Interviewer: What surface does this minibinder cover on its target, bacterial D,D-heptose 1,7-bisphosphate phosphatase?

Designer: An arginine-rich patch made largely of loops, with a tryptophan and a proline offering nonpolar contact. All structures and binding effects here are computed from models, not measured.

Interviewer: The target sequence is: MSSAPAVFLDRDGTLNVQLVRNGTPYPPAALADFRLFPQAAAACRALKTAGYTLVVVTNQPDVGRGTQSQATVEAMHQRLRELIPEIDRIEVCYDPGRGEASRRRKPEPGMVLDAAAVLNLDLRRSWMVGDRWRDMDCGQRAGLRTILIDFAYGEPLRARPDYIAANIRHASEIILAHPLP

The 74-residue starting binder is: DLVERLRNPEVFVAVKRHVARRLSELLQRGVDVDDQIDAAQEVDDIYEEDGGEPEDEEALRTLERLYREVEAAR

Structure prediction before any mutation:
Amino acid sequence: MSSAPAVFLDRDGTLNVQLVRNGTPYPPAALADFRLFPQAAAACRALKTAGYTLVVVTNQPDVGRGTQSQATVEAMHQRLRELIPEIDRIEVCYDPGRGEASRRRKPEPGMVLDAAAVLNLDLRRSWMVGDRWRDMDCGQRAGLRTILIDFAYGEPLRARPDYIAANIRHASEIILAHPLP
Amino acid sequence: DLVERLRNPEVFVAVKRHVARRLSELLQRGVDVDDQIDAAQEVDDIYEEDGGEPEDEEALRTLERLYREVEAAR
């Protein structure tokens, strides 16, 4: 039995709508503000139907910083699983991002590697989809093909995306058109 | 001077974007800008943590330095 291909998905700006202030994206602060992009559920369903394992990988540093509660993030993730039941696993890192880098805080690939070990994933046939530089760098470090959903944040990119998409539906179409051997 | 102008959030964001674009261009040409990219990403992190206000003096000075470096690098 060969290991399975996966799509690793960022949460904010990929599946659910981010808040943008002065060109900078932020997560929703409350469960009431958590809402998916219109095509997110259908895109995930199409990827799952094509045989991809779906893994969410998200940095939620406001929890470690004390400006967001873990319970609120957990409630959002329960809601996310209800809205997109095709999600196989959610990896979250609460590290505040100051000082020592957690091996799990993107761009470190630890969340991707942990999910791959648990689910027996073939990273050479897998993708990272995200809207931030951390997602592109994380995907590259983990040996993934990368898709940037480009909201024109103007941030410094170290890792160039393999593809650029307008939204999660477009990203899913790119993935389905380029199956990796 | 540039630091004082950077206290205006619109100016700060514009300079930040310019620096990011220039660093990406230099990197693609093979110039070693790893330290500058690290510093620029740190400035972004501080700005995000400060809620989108350019309040941190060291971040303002770092951005000014990066701006001058990318302009000098051509």

Binder Pro9, in helix 2, grazes target Asn22. Is Pro9Val harmful or helpful?

Designer: Helpful, by prediction, so it stays. Valine also just grazes Asn22, and binder Val13 loses its contact there, so the contacts don't explain the gain. Each mutant builds on the best design so far and is judged against it.

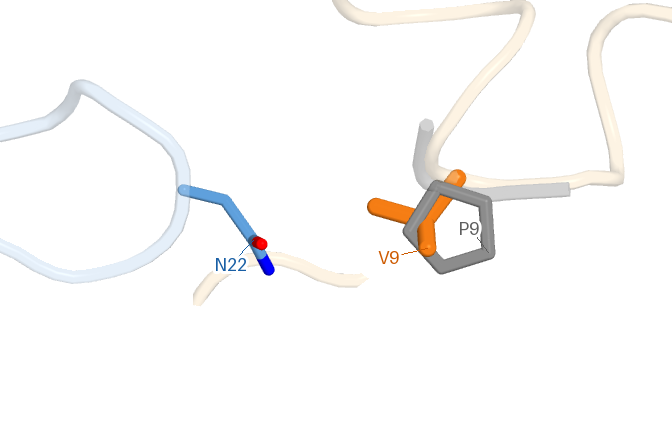
Pro9Val beside target Asn22, with the old side chain gray, the new one orange and the target blue. Here and below, any dashes link polar atoms that lie close in one sampled model; the text counts only contacts that most of the models share.

Interviewer: In helix 3, Ile37 and Asp38 hold target Arg158 by packing and a salt bridge, while Asp44 sits near like-charged target Glu155. Say we introduce Ile37Leu, Asp38Glu and Asp44Gln. Gain or loss?

Designer: A large predicted loss. No reliable pose emerges, so the cause is unclear.

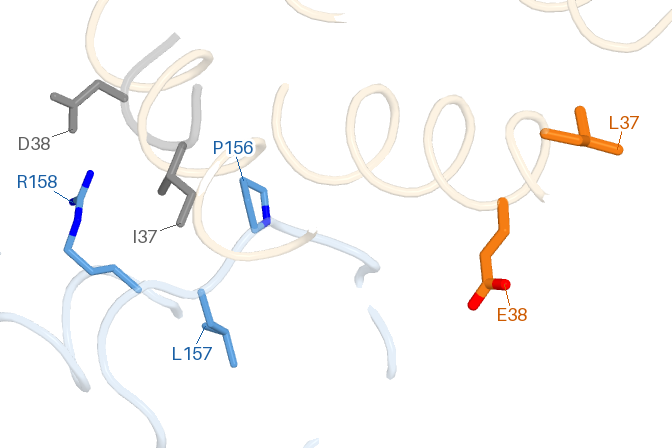
Ile37Leu and Asp38Glu overlaid on the earlier pose, by target Pro156, Leu157 and Arg158.

Interviewer: Leu27, in helix 2, rests against target Arg158. How does Leu27Arg look?

Designer: Poor; predicted binding weakens. The arginine hydrogen-bonds to Arg158's backbone, but positive charge among the target's arginines may cost more than that bond returns.

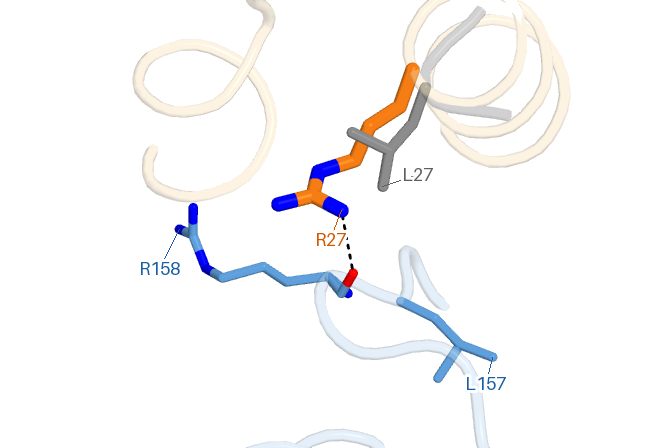
Leu27Arg beside target Leu157 and Arg158.

Interviewer: Lys16 brushes target Gly154. Gln41 lies against target Trp133 and Pro156, hydrogen-bonding to the proline's backbone. Do Lys16Arg and Gln41Leu together help or harm?

Designer: They harm modelled binding. Arg16 hydrogen-bonds to target Thr24 and Asn22's backbone. Leu41 keeps the packing but loses the hydrogen bond, and binder Ala40 slips off Pro156, losses that may outweigh the additions.

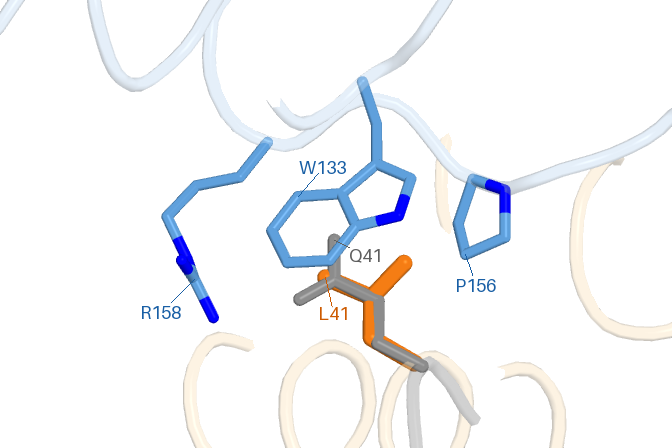
Gln41Leu among target Trp133, Pro156 and Arg158.

Interviewer: Gln28 skims target Arg160, Asp38 pairs with Arg158, and the binder's loop residue Gly52 bonds through its backbone to target Tyr26. Gain or loss with Gln28Glu, Asp38Ala and Gly52Ser?

Designer: A computed loss. Glu28 and Ala38 find no lasting partner, and Ser52 only brushes target Asn22. Losing the salt bridge and the loop's bond plausibly contributes.

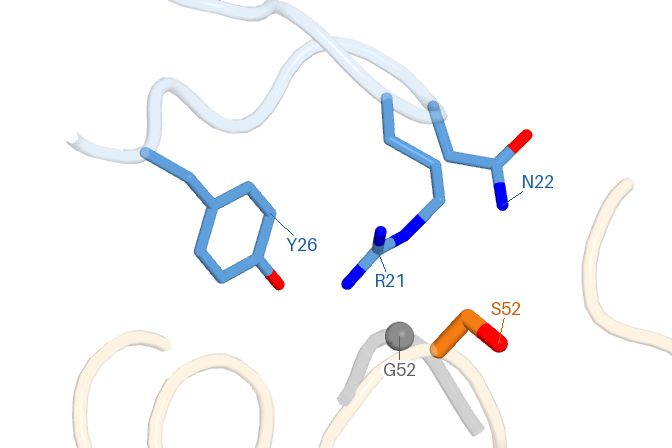
Gly52Ser near target Arg21, Asn22 and Tyr26.

Interviewer: Ala20 sits against target Glu155 and Pro156, which Gln41 also contacts. How does Ala20Ser with Gln41Leu look?

Designer: Poor; expected binding deteriorates. Ser20 adds a hydrogen bond to target Gly154's backbone, but binder position 41 loses its bond to Pro156, and Asp34 its backbone bond to target Arg158. The trade seems unfavorable.

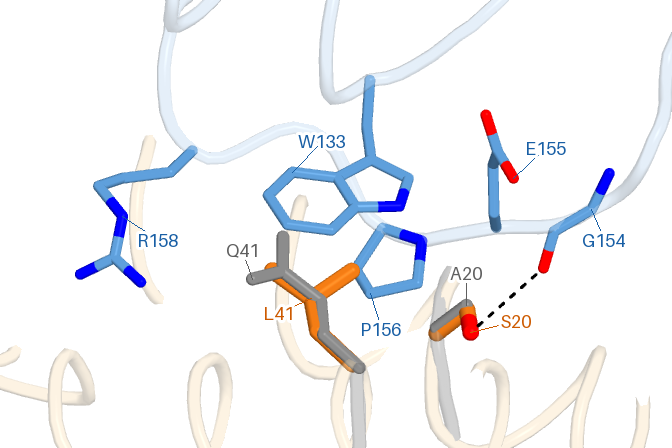
Ala20Ser and Gln41Leu with target Trp133, Gly154, Glu155 and Pro156.

Interviewer: Binder Arg17 bonds to target Ala152's backbone, while Leu27 and Asp38 engage target Arg158. Are Arg17Gln, Leu27Glu and Asp38Glu helpful or harmful?

Designer: Harmful, in the prediction. Gln17 shifts to target Tyr153 and Gly154, and Glu38 keeps the salt bridge. Glu27 hardly reaches Arg158 or Arg160, so complementary charge may not replace the lost packing.

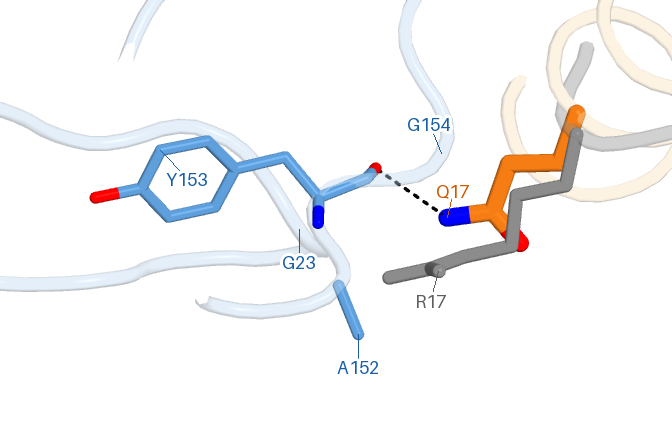
Arg17Gln beside target Ala152, Tyr153 and Gly154.

Interviewer: Suppose we combine Leu27Arg, Gln28Asp and Gln41Leu, where the old residues meet target Arg158, Arg160 (faintly), and Trp133 with Pro156. Gain or loss?

Designer: A predicted gain, and all three carry forward. Arg27 bonds to the backbones of target Leu157 and Arg158, Asp28 forms a salt bridge with Arg160, and Leu41 retains the packing. Asp28 may offset the charge of Arg27, which fares worse alone, but no mutant isolates its role.

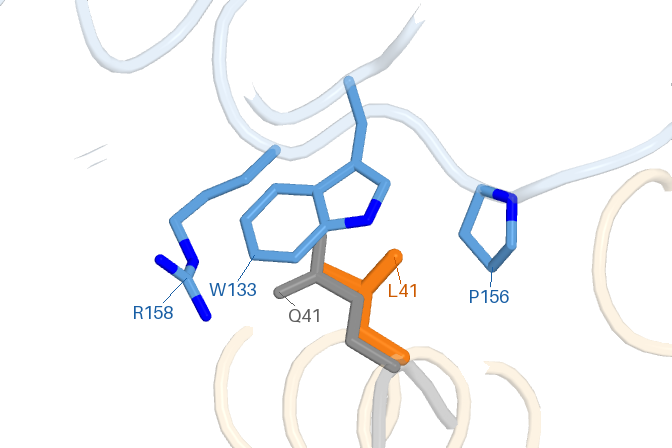
Gln41Leu against target Trp133, Pro156 and Arg158.

Interviewer: Val9 grazes target Asn22, and Arg27 makes those backbone bonds near like-charged Arg160. How do Val9Pro and Arg27Gln look?

Designer: Poor; computed binding falls. Pro9 has no stable contact. Gln27 bonds to Arg160 and Arg158's backbone but loses Leu157. Either that or undoing the earlier valine gain could be responsible.

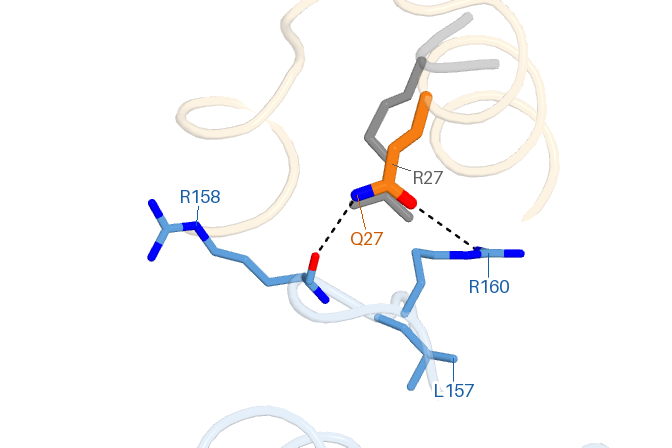
Arg27Gln with target Leu157, Arg158 and Arg160.

Interviewer: Glu48 touches target Thr24 and pairs with Arg132, while binder Glu53 has no regular partner. Do Glu48Ala and Glu53Arg help or harm?

Designer: They harm predicted binding. Ala48 merely skims target Thr24 and Tyr26, and Arg53 stays unpartnered. The missing salt bridge is a likely cause, though a more positive binder may also suit this surface less.

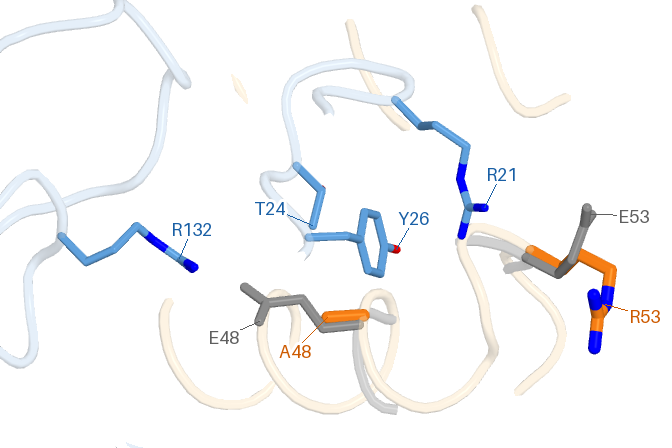
Glu48Ala and Glu53Arg with target Arg21, Thr24, Tyr26 and Arg132.

Interviewer: Ala40 grazes target Pro156, Leu41 covers it and Trp133, and Tyr47 brushes target Asn22, Thr24 and Tyr26. Gain or loss from Ala40Leu, Leu41Val and Tyr47Leu?

Designer: A large modelled loss. Leu40 and Val41 both pack against Pro156, Leu47 scarcely reaches Thr24, and binder Glu48 loses its packing there. These contacts don't explain so steep a drop.

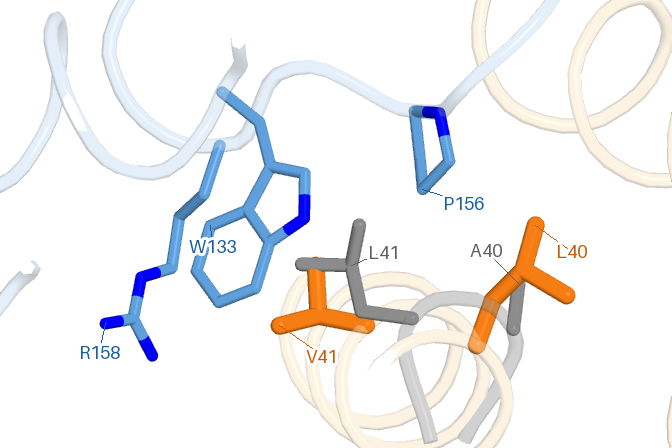
Leu41Val and Ala40Leu by target Trp133, Pro156 and Arg158.

Interviewer: How do Asp38Trp and Leu41Glu look, replacing the salt bridge to target Arg158 and the leucine against Trp133 and Pro156?

Designer: Very poor for predicted binding, with no dependable pose. Removing a charge pair while putting a carboxylate against nonpolar rings could explain it.

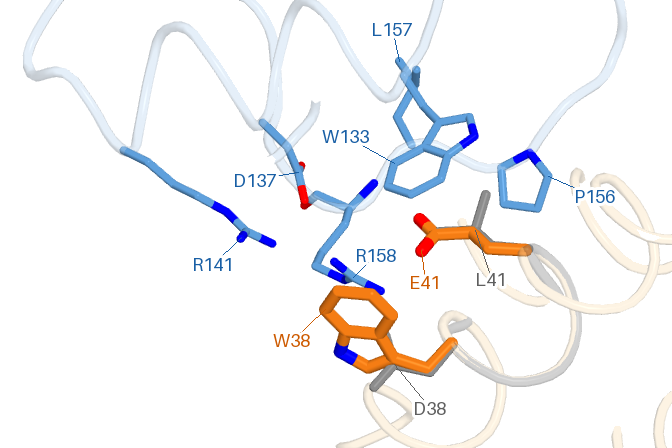
Leu41Glu and Asp38Trp overlaid on the earlier pose, near target Trp133, Pro156 and Arg158.

Interviewer: Tyr47 still brushes target Asn22, Thr24 and Tyr26, and Gly52 now only skims target Arg21 and Tyr26. Are Tyr47Phe and Gly52Ala harmful or helpful?

Designer: Helpful, as computed, and both are kept. Phe47 settles against Asn22. Ala52 packs against Arg21 and Tyr26, its backbone bonding to Asn22 and Tyr26. Together they appear to tighten a loose contact.

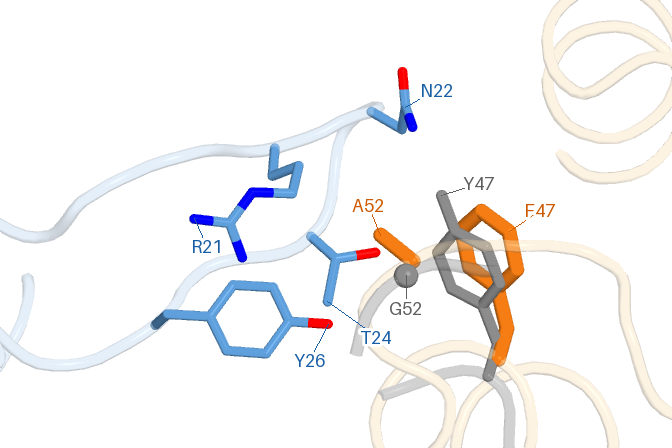
Gly52Ala and Tyr47Phe with target Arg21, Asn22, Thr24 and Tyr26.

Interviewer: Say we alter those contacts with Phe47Tyr and Ala52Asn, and the bridge to target Arg158 with Asp38Glu. Gain or loss?

Designer: An expected loss. Glu38 keeps the bridge, and Tyr47 and Asn52 hydrogen-bond to the target's backbone. But binder positions 48 and 52 both let go of target Tyr26, which may matter more.

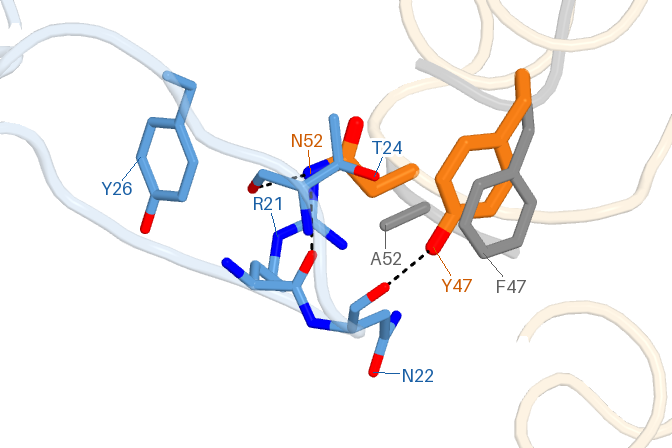
Ala52Asn and Phe47Tyr with target Arg21, Asn22, Thr24 and Tyr26.

Interviewer: Leu41 contacts target Trp133, Pro156 and Arg158, while Glu48 engages target Thr24, Tyr26 and Arg132. How do Leu41Tyr and Glu48Leu look?

Designer: Very poor; predicted binding drops sharply. Tyr41 adds bonds to the target's backbone, but Leu48 keeps only the packing. Losing its Arg132 bridge may hurt, although binder Asp44 picks one up, and tyrosine's bulk may shift the helix.

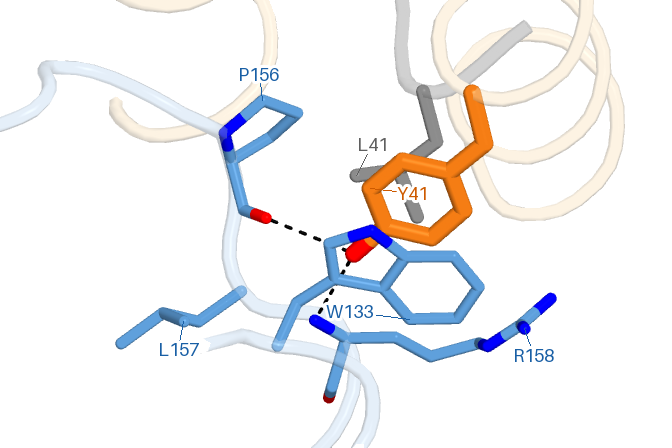
Leu41Tyr among target Trp133, Pro156, Leu157 and Arg158.

Interviewer: Which design is best overall?

Designer: The one carrying Pro9Val, Leu27Arg, Gln28Asp, Gln41Leu, Tyr47Phe and Gly52Ala. It is predicted to bind far better than the start, with a confidently modelled interface: DLVERLRNVEVFVAVKRHVARRLSELRDRGVDVDDQIDAALEVDDIFEEDGAEPEDEEALRTLERLYREVEAAR

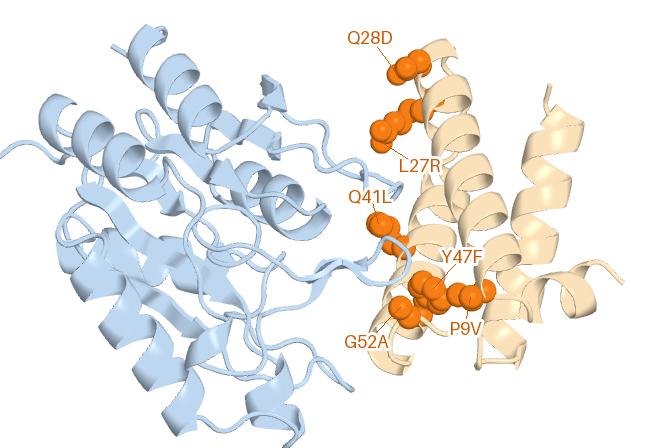
The final complex, target pale blue and binder pale orange, with mutated side chains as orange spheres.

Interviewer: What does this target want from a binder?

Designer: The predictions favor acids facing its arginines: binder Asp28, Asp38, Asp45, Glu48 and Glu49 pair with target Arg160, Arg158, Arg134, Arg132 and Arg98, respectively. Binder Arg17 and Arg27 grip loop backbone, though Arg27 is favored only alongside Asp28 and Leu41.

Nonpolar side chains complete the fit: Leu41 against target Trp133 and Pro156, Val9 and Phe47 against target Asn22, and small Ala52 against target Arg21 and Tyr26. Mostly from combined mutations, the predictions argue against removing the acids at 38 and 48, replacing Leu41 with valine, glutamate or tyrosine, and trading away packing for extra hydrogen bonds.